# Substitutions in a minibinder against a YCII-related domain

The binder covered a mixed surface of its target, a YCII-related domain-containing protein from Alphaproteobacteria: a patch of aromatic and methionine side chains, bordered by glycine-rich loops and charged helices. All structures and binding outcomes described here were computational predictions, and none was measured experimentally.

Target sequence: MPRYMALFVGSPEAFALSGWDKLDDGARKEREIQGMKAWGDWHEQNKSKAADEGGPLGKTKRVDSKGVSDISNNVAGYMIVEADSHDAAAQLFLNHPHFAIFPGDAVEIMPCNPIPRLEDIQ

Starting 70-residue binder: MRRREELEELERLLAAYRWVTQMSYNWVENQSASIDPDDPLIQAALRFAKRLERRYREALEEYERLRRRA

Here is the predicted structure of the unmutated complex.
Amino acid sequence: MPRYMALFVGSPEAFALSGWDKLDDGARKEREIQGMKAWGDWHEQNKSKAADEGGPLGKTKRVDSKGVSDISNNVAGYMIVEADSHDAAAQLFLNHPHFAIFPGDAVEIMPCNPIPRLEDIQ
Amino acid sequence: MRRREELEELERLLAAYRWVTQMSYNWVENQSASIDPDDPLIQAALRFAKRLERRYREALEEYERLRRRA
Repeated sequence: MPRYMALFVGSPEAFALSGWDKLDDGARKEREIQGMKAWGDWHEQNKSKAADEGGPLGKTKRVDSKGVSDISNNVAGYMIVEADSHDAAAQLFLNHPHFAIFPGDAVEIMPCNPIPRLEDIQ
Repeated sequence: MRRREELEELERLLAAYRWVTQMSYNWVENQSASIDPDDPLIQAALRFAKRLERRYREALEEYERLRRRA
């Protein structure tokens, strides 16, 4: 079955626009509890589709023609899912708590394309 | 009995807390490579991560209490 990389994206702009810091303490607590329950429920419901359950991603090192440097990007976590199509893989993440409850930005989904075999290139 | 179901639900919840809390701290650390750590946005994101960590500790204490009653 085709595999798709799902990247959990958390942008500084989305966090700032979310209004999270403007919620009162009770509202934040409710959202935190709701969000964690939803995250656990989503994971349990979809674990049979996970080719790699993934995890949080740490600090970013960039390697380019100038060598190694520390940079930031907006990728905060990943997983790999199996689905019948790219659209089907994306549909799995509709209303995901990462952005629907927590002040994340999005989940970005792309196919994990196989490397063409030598006989297929000619 | 509902104890096994309750423990299983808490275990799923704890796994979600570890995932999301670690992701939140990692995000703050990653953004600090380009954004001043004293920036209000970074401080707000750090508060978010610390609140999630507190909720994790509370859930873990509840889980341990329930498990010890067996």

Binder helix 1 lay across target M36 and W39 and reached the loops around P56 and S72, while helix 2 faced target F15 and E32. Each mutant was made from and compared with the baseline, the best design up to that point.

## Y17→F

The predicted effect of Y17→F on affinity was negligible, and the baseline was kept. Both rings packed against target M36 from helix 1, suggesting that the tyrosine hydroxyl contributed little.

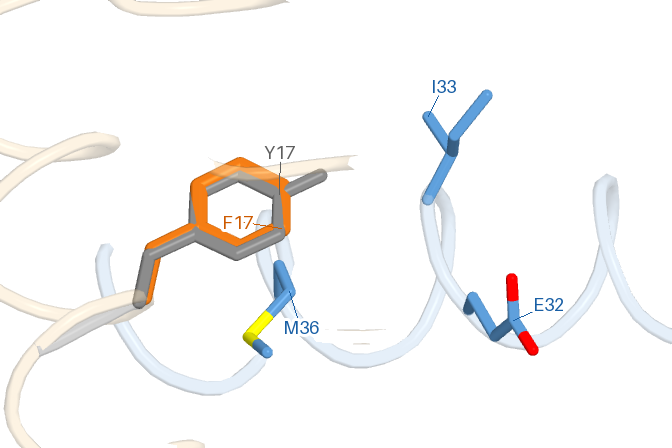
Y17→F beside target E32, I33 and M36, with the old side chain in gray, the new one in orange and target residues in blue. In every panel, a dashed line is a polar contact in that particular model; the text goes by what most predictions agree on, which may be fewer bonds.

## N26→K/A45→M

With N26→K/A45→M, the binder was predicted to bind worse. In helix 1, N26 had hydrogen-bonded to the backbone of target L57, whereas the longer lysine reached the backbone of G58 and V75. In helix 2, M45 added target P12 to the existing F15 contact. Binder W27 meanwhile lost its hold on target G10, S11 and P12, a possible cost that could not be assigned to either substitution.

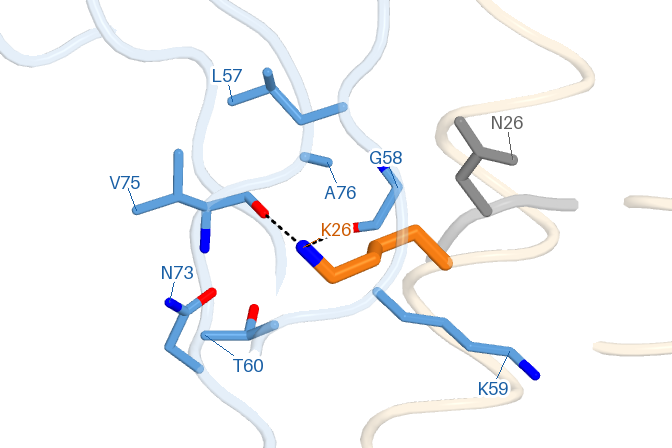
N26→K with target L57, G58, V75 and A76.

## W19→I

Against the baseline, W19→I was probably the weaker binder. The tryptophan had spread from helix 1 over target F8, W39, G54, G55, P56 and G77; isoleucine retained only W39 and P56. Glycines leave the backbone exposed to a flat ring, and a short, branched side chain presumably could not cover that surface.

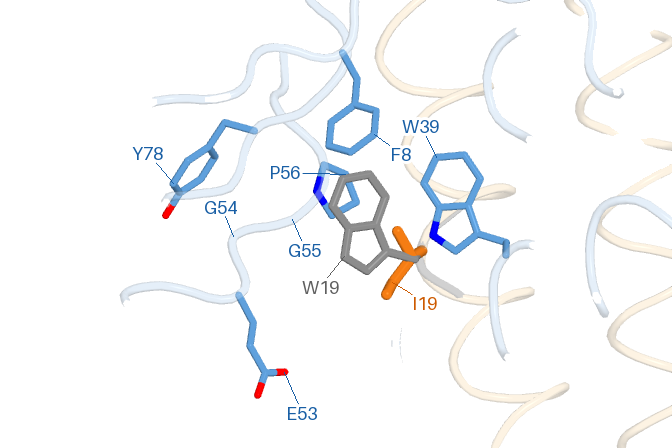
W19→I with target F8, W39, G54, G55 and P56.

## Y17→D/E29→K

Y17→D/E29→K was predicted to reduce affinity greatly. Both helix 1 positions kept their neighbors, but the chemistry changed. Aspartate put a charge against nonpolar target M36, and lysine replaced a complementary charge with a like one beside target K59. Either mismatch could have contributed. The salt bridge from binder R47 to target D21 also disappeared.

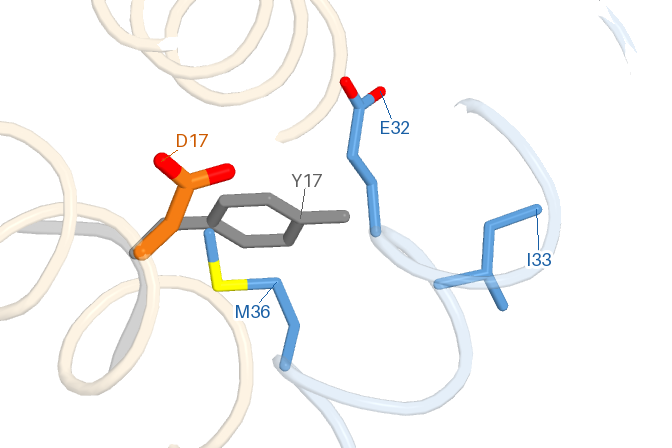
Y17→D with target E32, I33 and M36.

## W19→F/L41→W

No effect on affinity was expected from W19→F/L41→W, and neither substitution was adopted. Binder F19 lost target F8 and G77 but, unlike isoleucine, still covered G54 and G55, consistent with a preference for a flat ring there. In helix 2, W41 kept the leucine's contacts with target P12 and F15 but lost target A16.

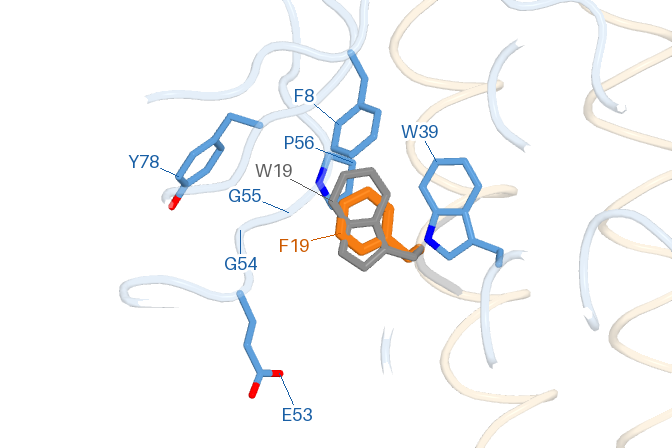
W19→F with target F8, W39, G54, G55 and P56.

## V20→W/E29→Y

As for V20→W/E29→Y, predicted binding ended up far worse. Binder V20 had sat against target M36, W39 and F102, and tryptophan additionally reached H98. However, binder L13 lost target M36 and binder M23 lost target W39, as though the added bulk had displaced helix 1. Y29 still lay against target K59 but lacked the complementary charge, another possible cause.

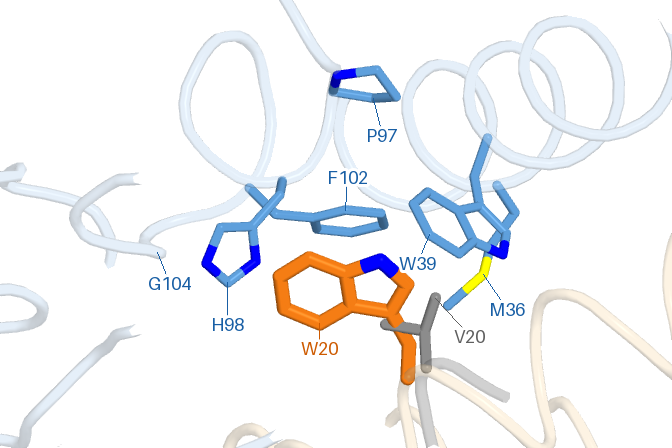
V20→W with target M36, W39, H98 and F102.

## V20→F/I35→S

The V20→F/I35→S mutant was probably a much weaker binder than the baseline. Phenylalanine touched the same target residues as valine, while serine in the binder's loop gave up the isoleucine's packing on target P12. Binder N30 also lost its hydrogen bond to the target T60 backbone. Crowding at position 20 would fit both aromatic replacements, although neither was tested alone.

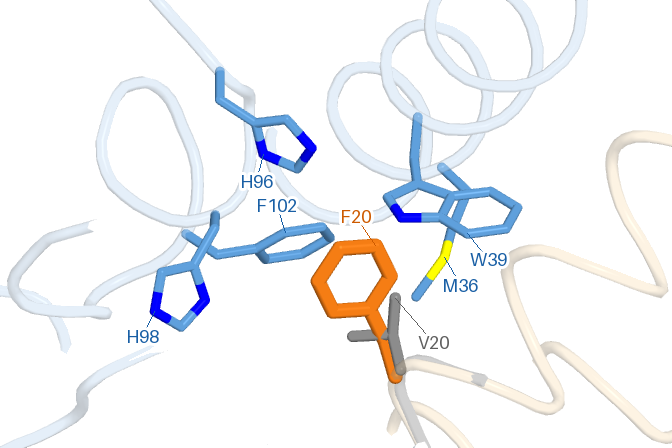
V20→F with target M36, W39 and F102.

## M23→H

Relative to the baseline, M23→H was predicted to lower affinity sharply. The methionine had extended from helix 1 among target W39, P56 and A76, and histidine touched only A76. A rigid, polar ring was apparently a poor substitute for a flexible, nonpolar chain in this recess.

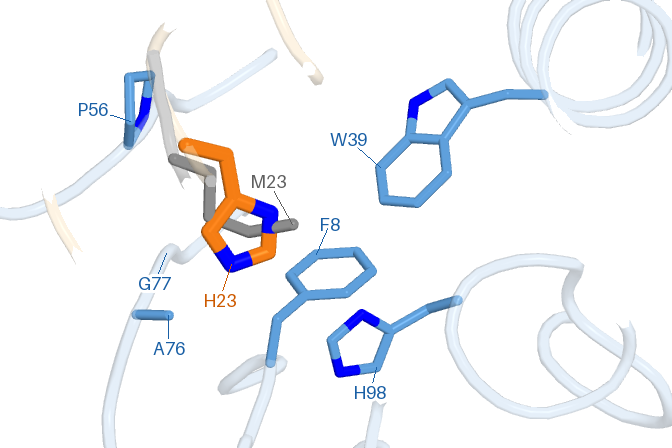
M23→H with target W39, P56 and A76.

## L13→M/L41→I

The computed effect of L13→M/L41→I on affinity was beneficial, and this mutant became the baseline. In helix 1, methionine kept the leucine's contact with target M36 and extended to K37, while binder R12 gained target G40. In helix 2, I41 retained target P12 and A16 but lost F15. The longer reach of M13 was a plausible explanation, but the two contributions were not separated.

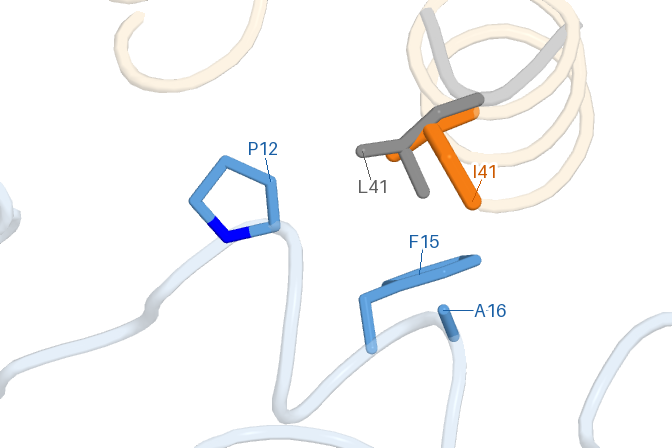
L41→I with target P12, F15 and A16.

## Y17→Q/S34→T

With Y17→Q/S34→T, modelled binding was worse. At the end of helix 1, threonine preserved the serine's hydrogen bond to target S72 and added packing on I71 and S72. Glutamine still touched target M36, but binder R12 lost target G40. As with aspartate, replacing the ring at position 17 with a polar group may have been the cost, though an effect of T34 was not excluded.

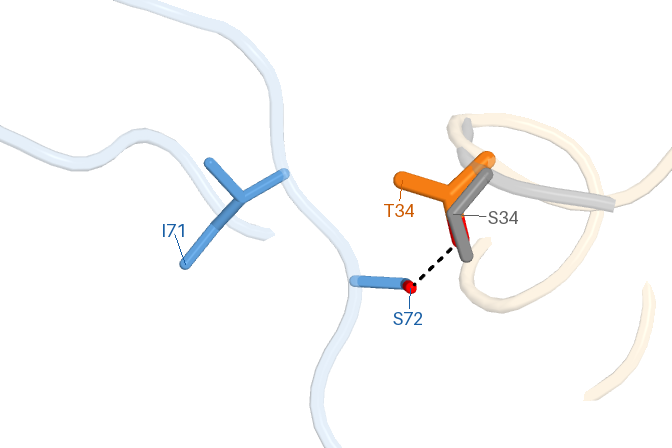
S34→T with target I71 and S72.

## Y17→F

On the baseline carrying M13 and I41, Y17→F was probably an equally good binder and was not retained. Phenylalanine again packed on target M36, supporting the inference that the ring mattered more than its hydroxyl.

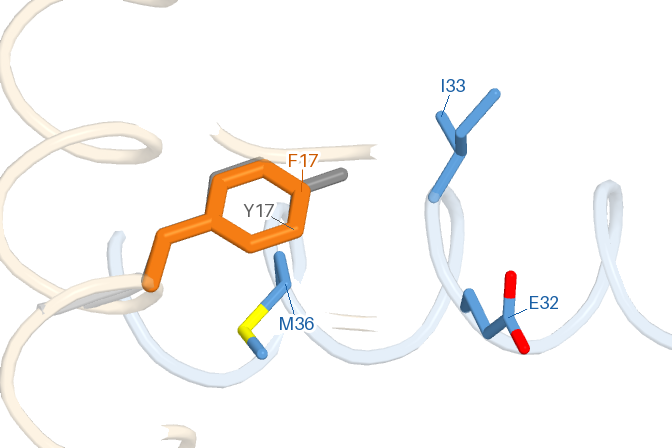
Y17→F with target E32, I33 and M36.

## R55→S

R55→S was predicted to enhance affinity and was carried forward. The helix 2 arginine had formed a salt bridge with target E32 but also lay close to the positive charge of target K29. Serine hydrogen-bonded to E32 without that repulsion, and binder Y17 gained a hydrogen bond to the same glutamate. Relief of the charge conflict may have outweighed the lost salt bridge.

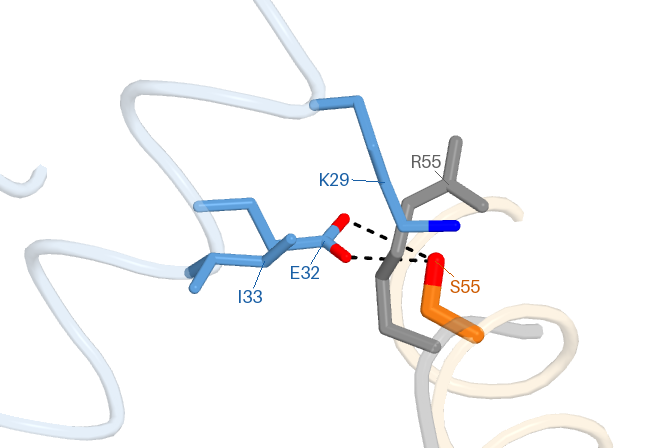
R55→S with target K29, E32 and I33.

## M13→Y/L52→R

The expected effect of M13→Y/L52→R on affinity was strongly detrimental. Binder Y13 kept target K37 but lost M36. In helix 2, R52 remained against target M36 but lost the leucine's packing on E32 and formed no salt bridge in exchange. Binder Y17 also lost target E32. Both substitutions plausibly disturbed the nonpolar cover around M36, one by withdrawing from it and the other by introducing a charge.

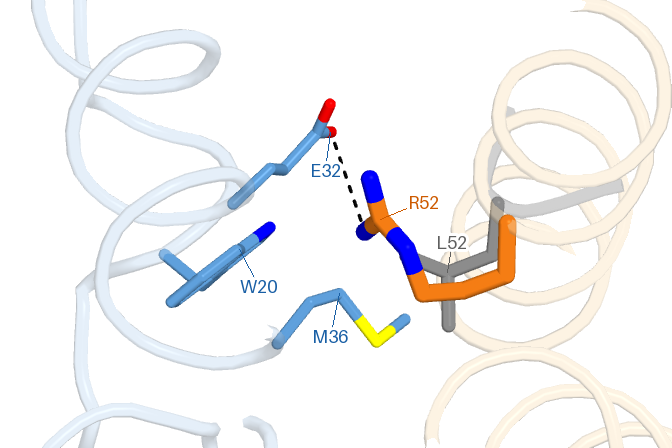
L52→R with target W20, E32 and M36.

## A16→Q

As for A16→Q, the binder was predicted to bind far worse. The helix 1 alanine had packed against target M36 and W39. Glutamine hydrogen-bonded to W39 and reached H43 but lost M36, and binder M13 lost both target M36 and K37. The new hydrogen bond seemingly could not compensate for forcing a larger side chain between closely packed helices.

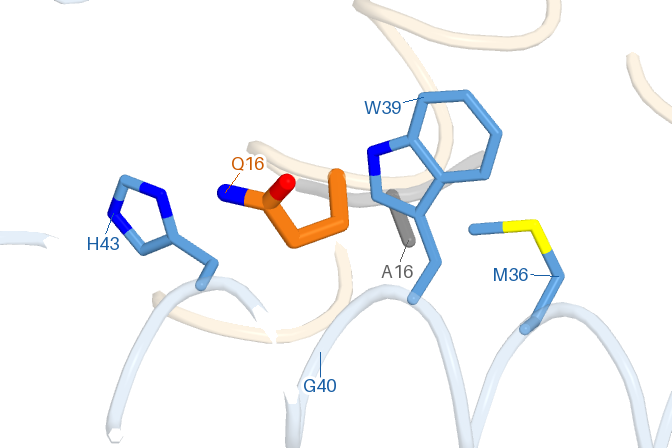
A16→Q with target M36, W39, G40 and H43.

## Q22→N/R47→K

The Q22→N/R47→K mutant probably bound as well as the baseline, which was left unchanged. The shorter amide in helix 1 still packed on target P56. In helix 2, lysine made no persistent target contact in place of the arginine's salt bridge to D21, suggesting that this peripheral charge pair was dispensable.

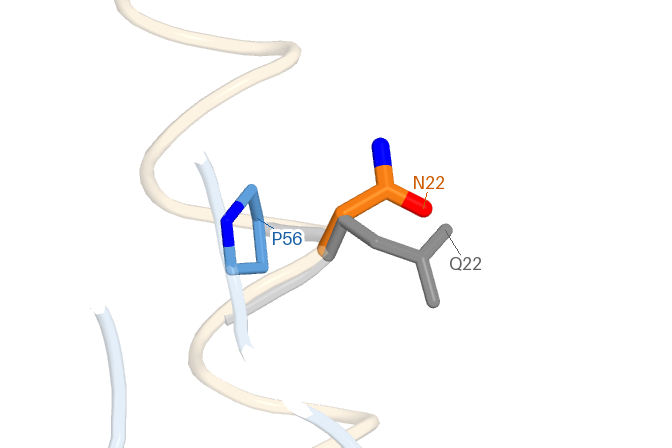
Q22→N with target P56.

## E6→R/A15→Y

E6→R/A15→Y was predicted to raise affinity over the baseline and was adopted. Neither helix 1 position had previously made a stable contact. Y15 now packed on target H43, and binder R12 gained a salt bridge to target D41. R6 lay near the like charge of target K37, so its own contacts offered no explanation. The added aromatic packing was a plausible source of the gain, but was not tested alone.

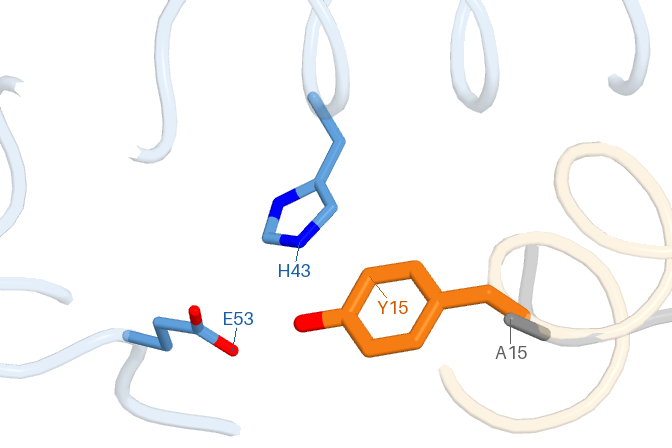
A15→Y with target H43 and E53.

## Final design and preferences of the target

The best design carried E6→R/L13→M/A15→Y/L41→I/R55→S. It was predicted to bind far better than the starting design, with a confidently modelled interface.

Final sequence: MRRRERLEELERMLYAYRWVTQMSYNWVENQSASIDPDDPIIQAALRFAKRLERSYREALEEYERLRRRA

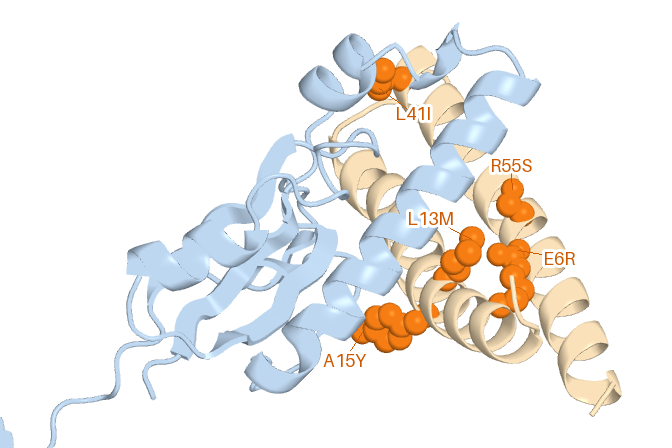
The final complex, with the target in pale blue, the binder in pale orange and side chains that differ from the start as orange spheres.

The predictions favored a closely fitted nonpolar core on helix 1 against target M36, W39 and P56. This called for a small residue at binder position 16, a flat aromatic at 19 over target G54 and G55, and a flexible hydrophobic chain at 23. Evidence from paired substitutions also pointed to a compact valine at 20, an aromatic ring at 17 and aliphatic side chains at 13 and 52.

Around this core, binder N26, W27, N30, Q31 and S34 hydrogen-bonded to target loops, and binder F48 packed on target F15, W20, F102 and P103; of these, W27, N30, Q31 and F48 were never varied. At the edges, the predictions favored a small polar residue at 55 and, less certainly, an aromatic at 15 against target H43 and glutamate at 29 beside target K59.

The changes to avoid, according to the predictions, were added bulk at binder positions 16 and 20, polar or charged groups in the core, and a positive charge beside target K29. Additional contacts were not reliably helpful when neighboring residues lost their own.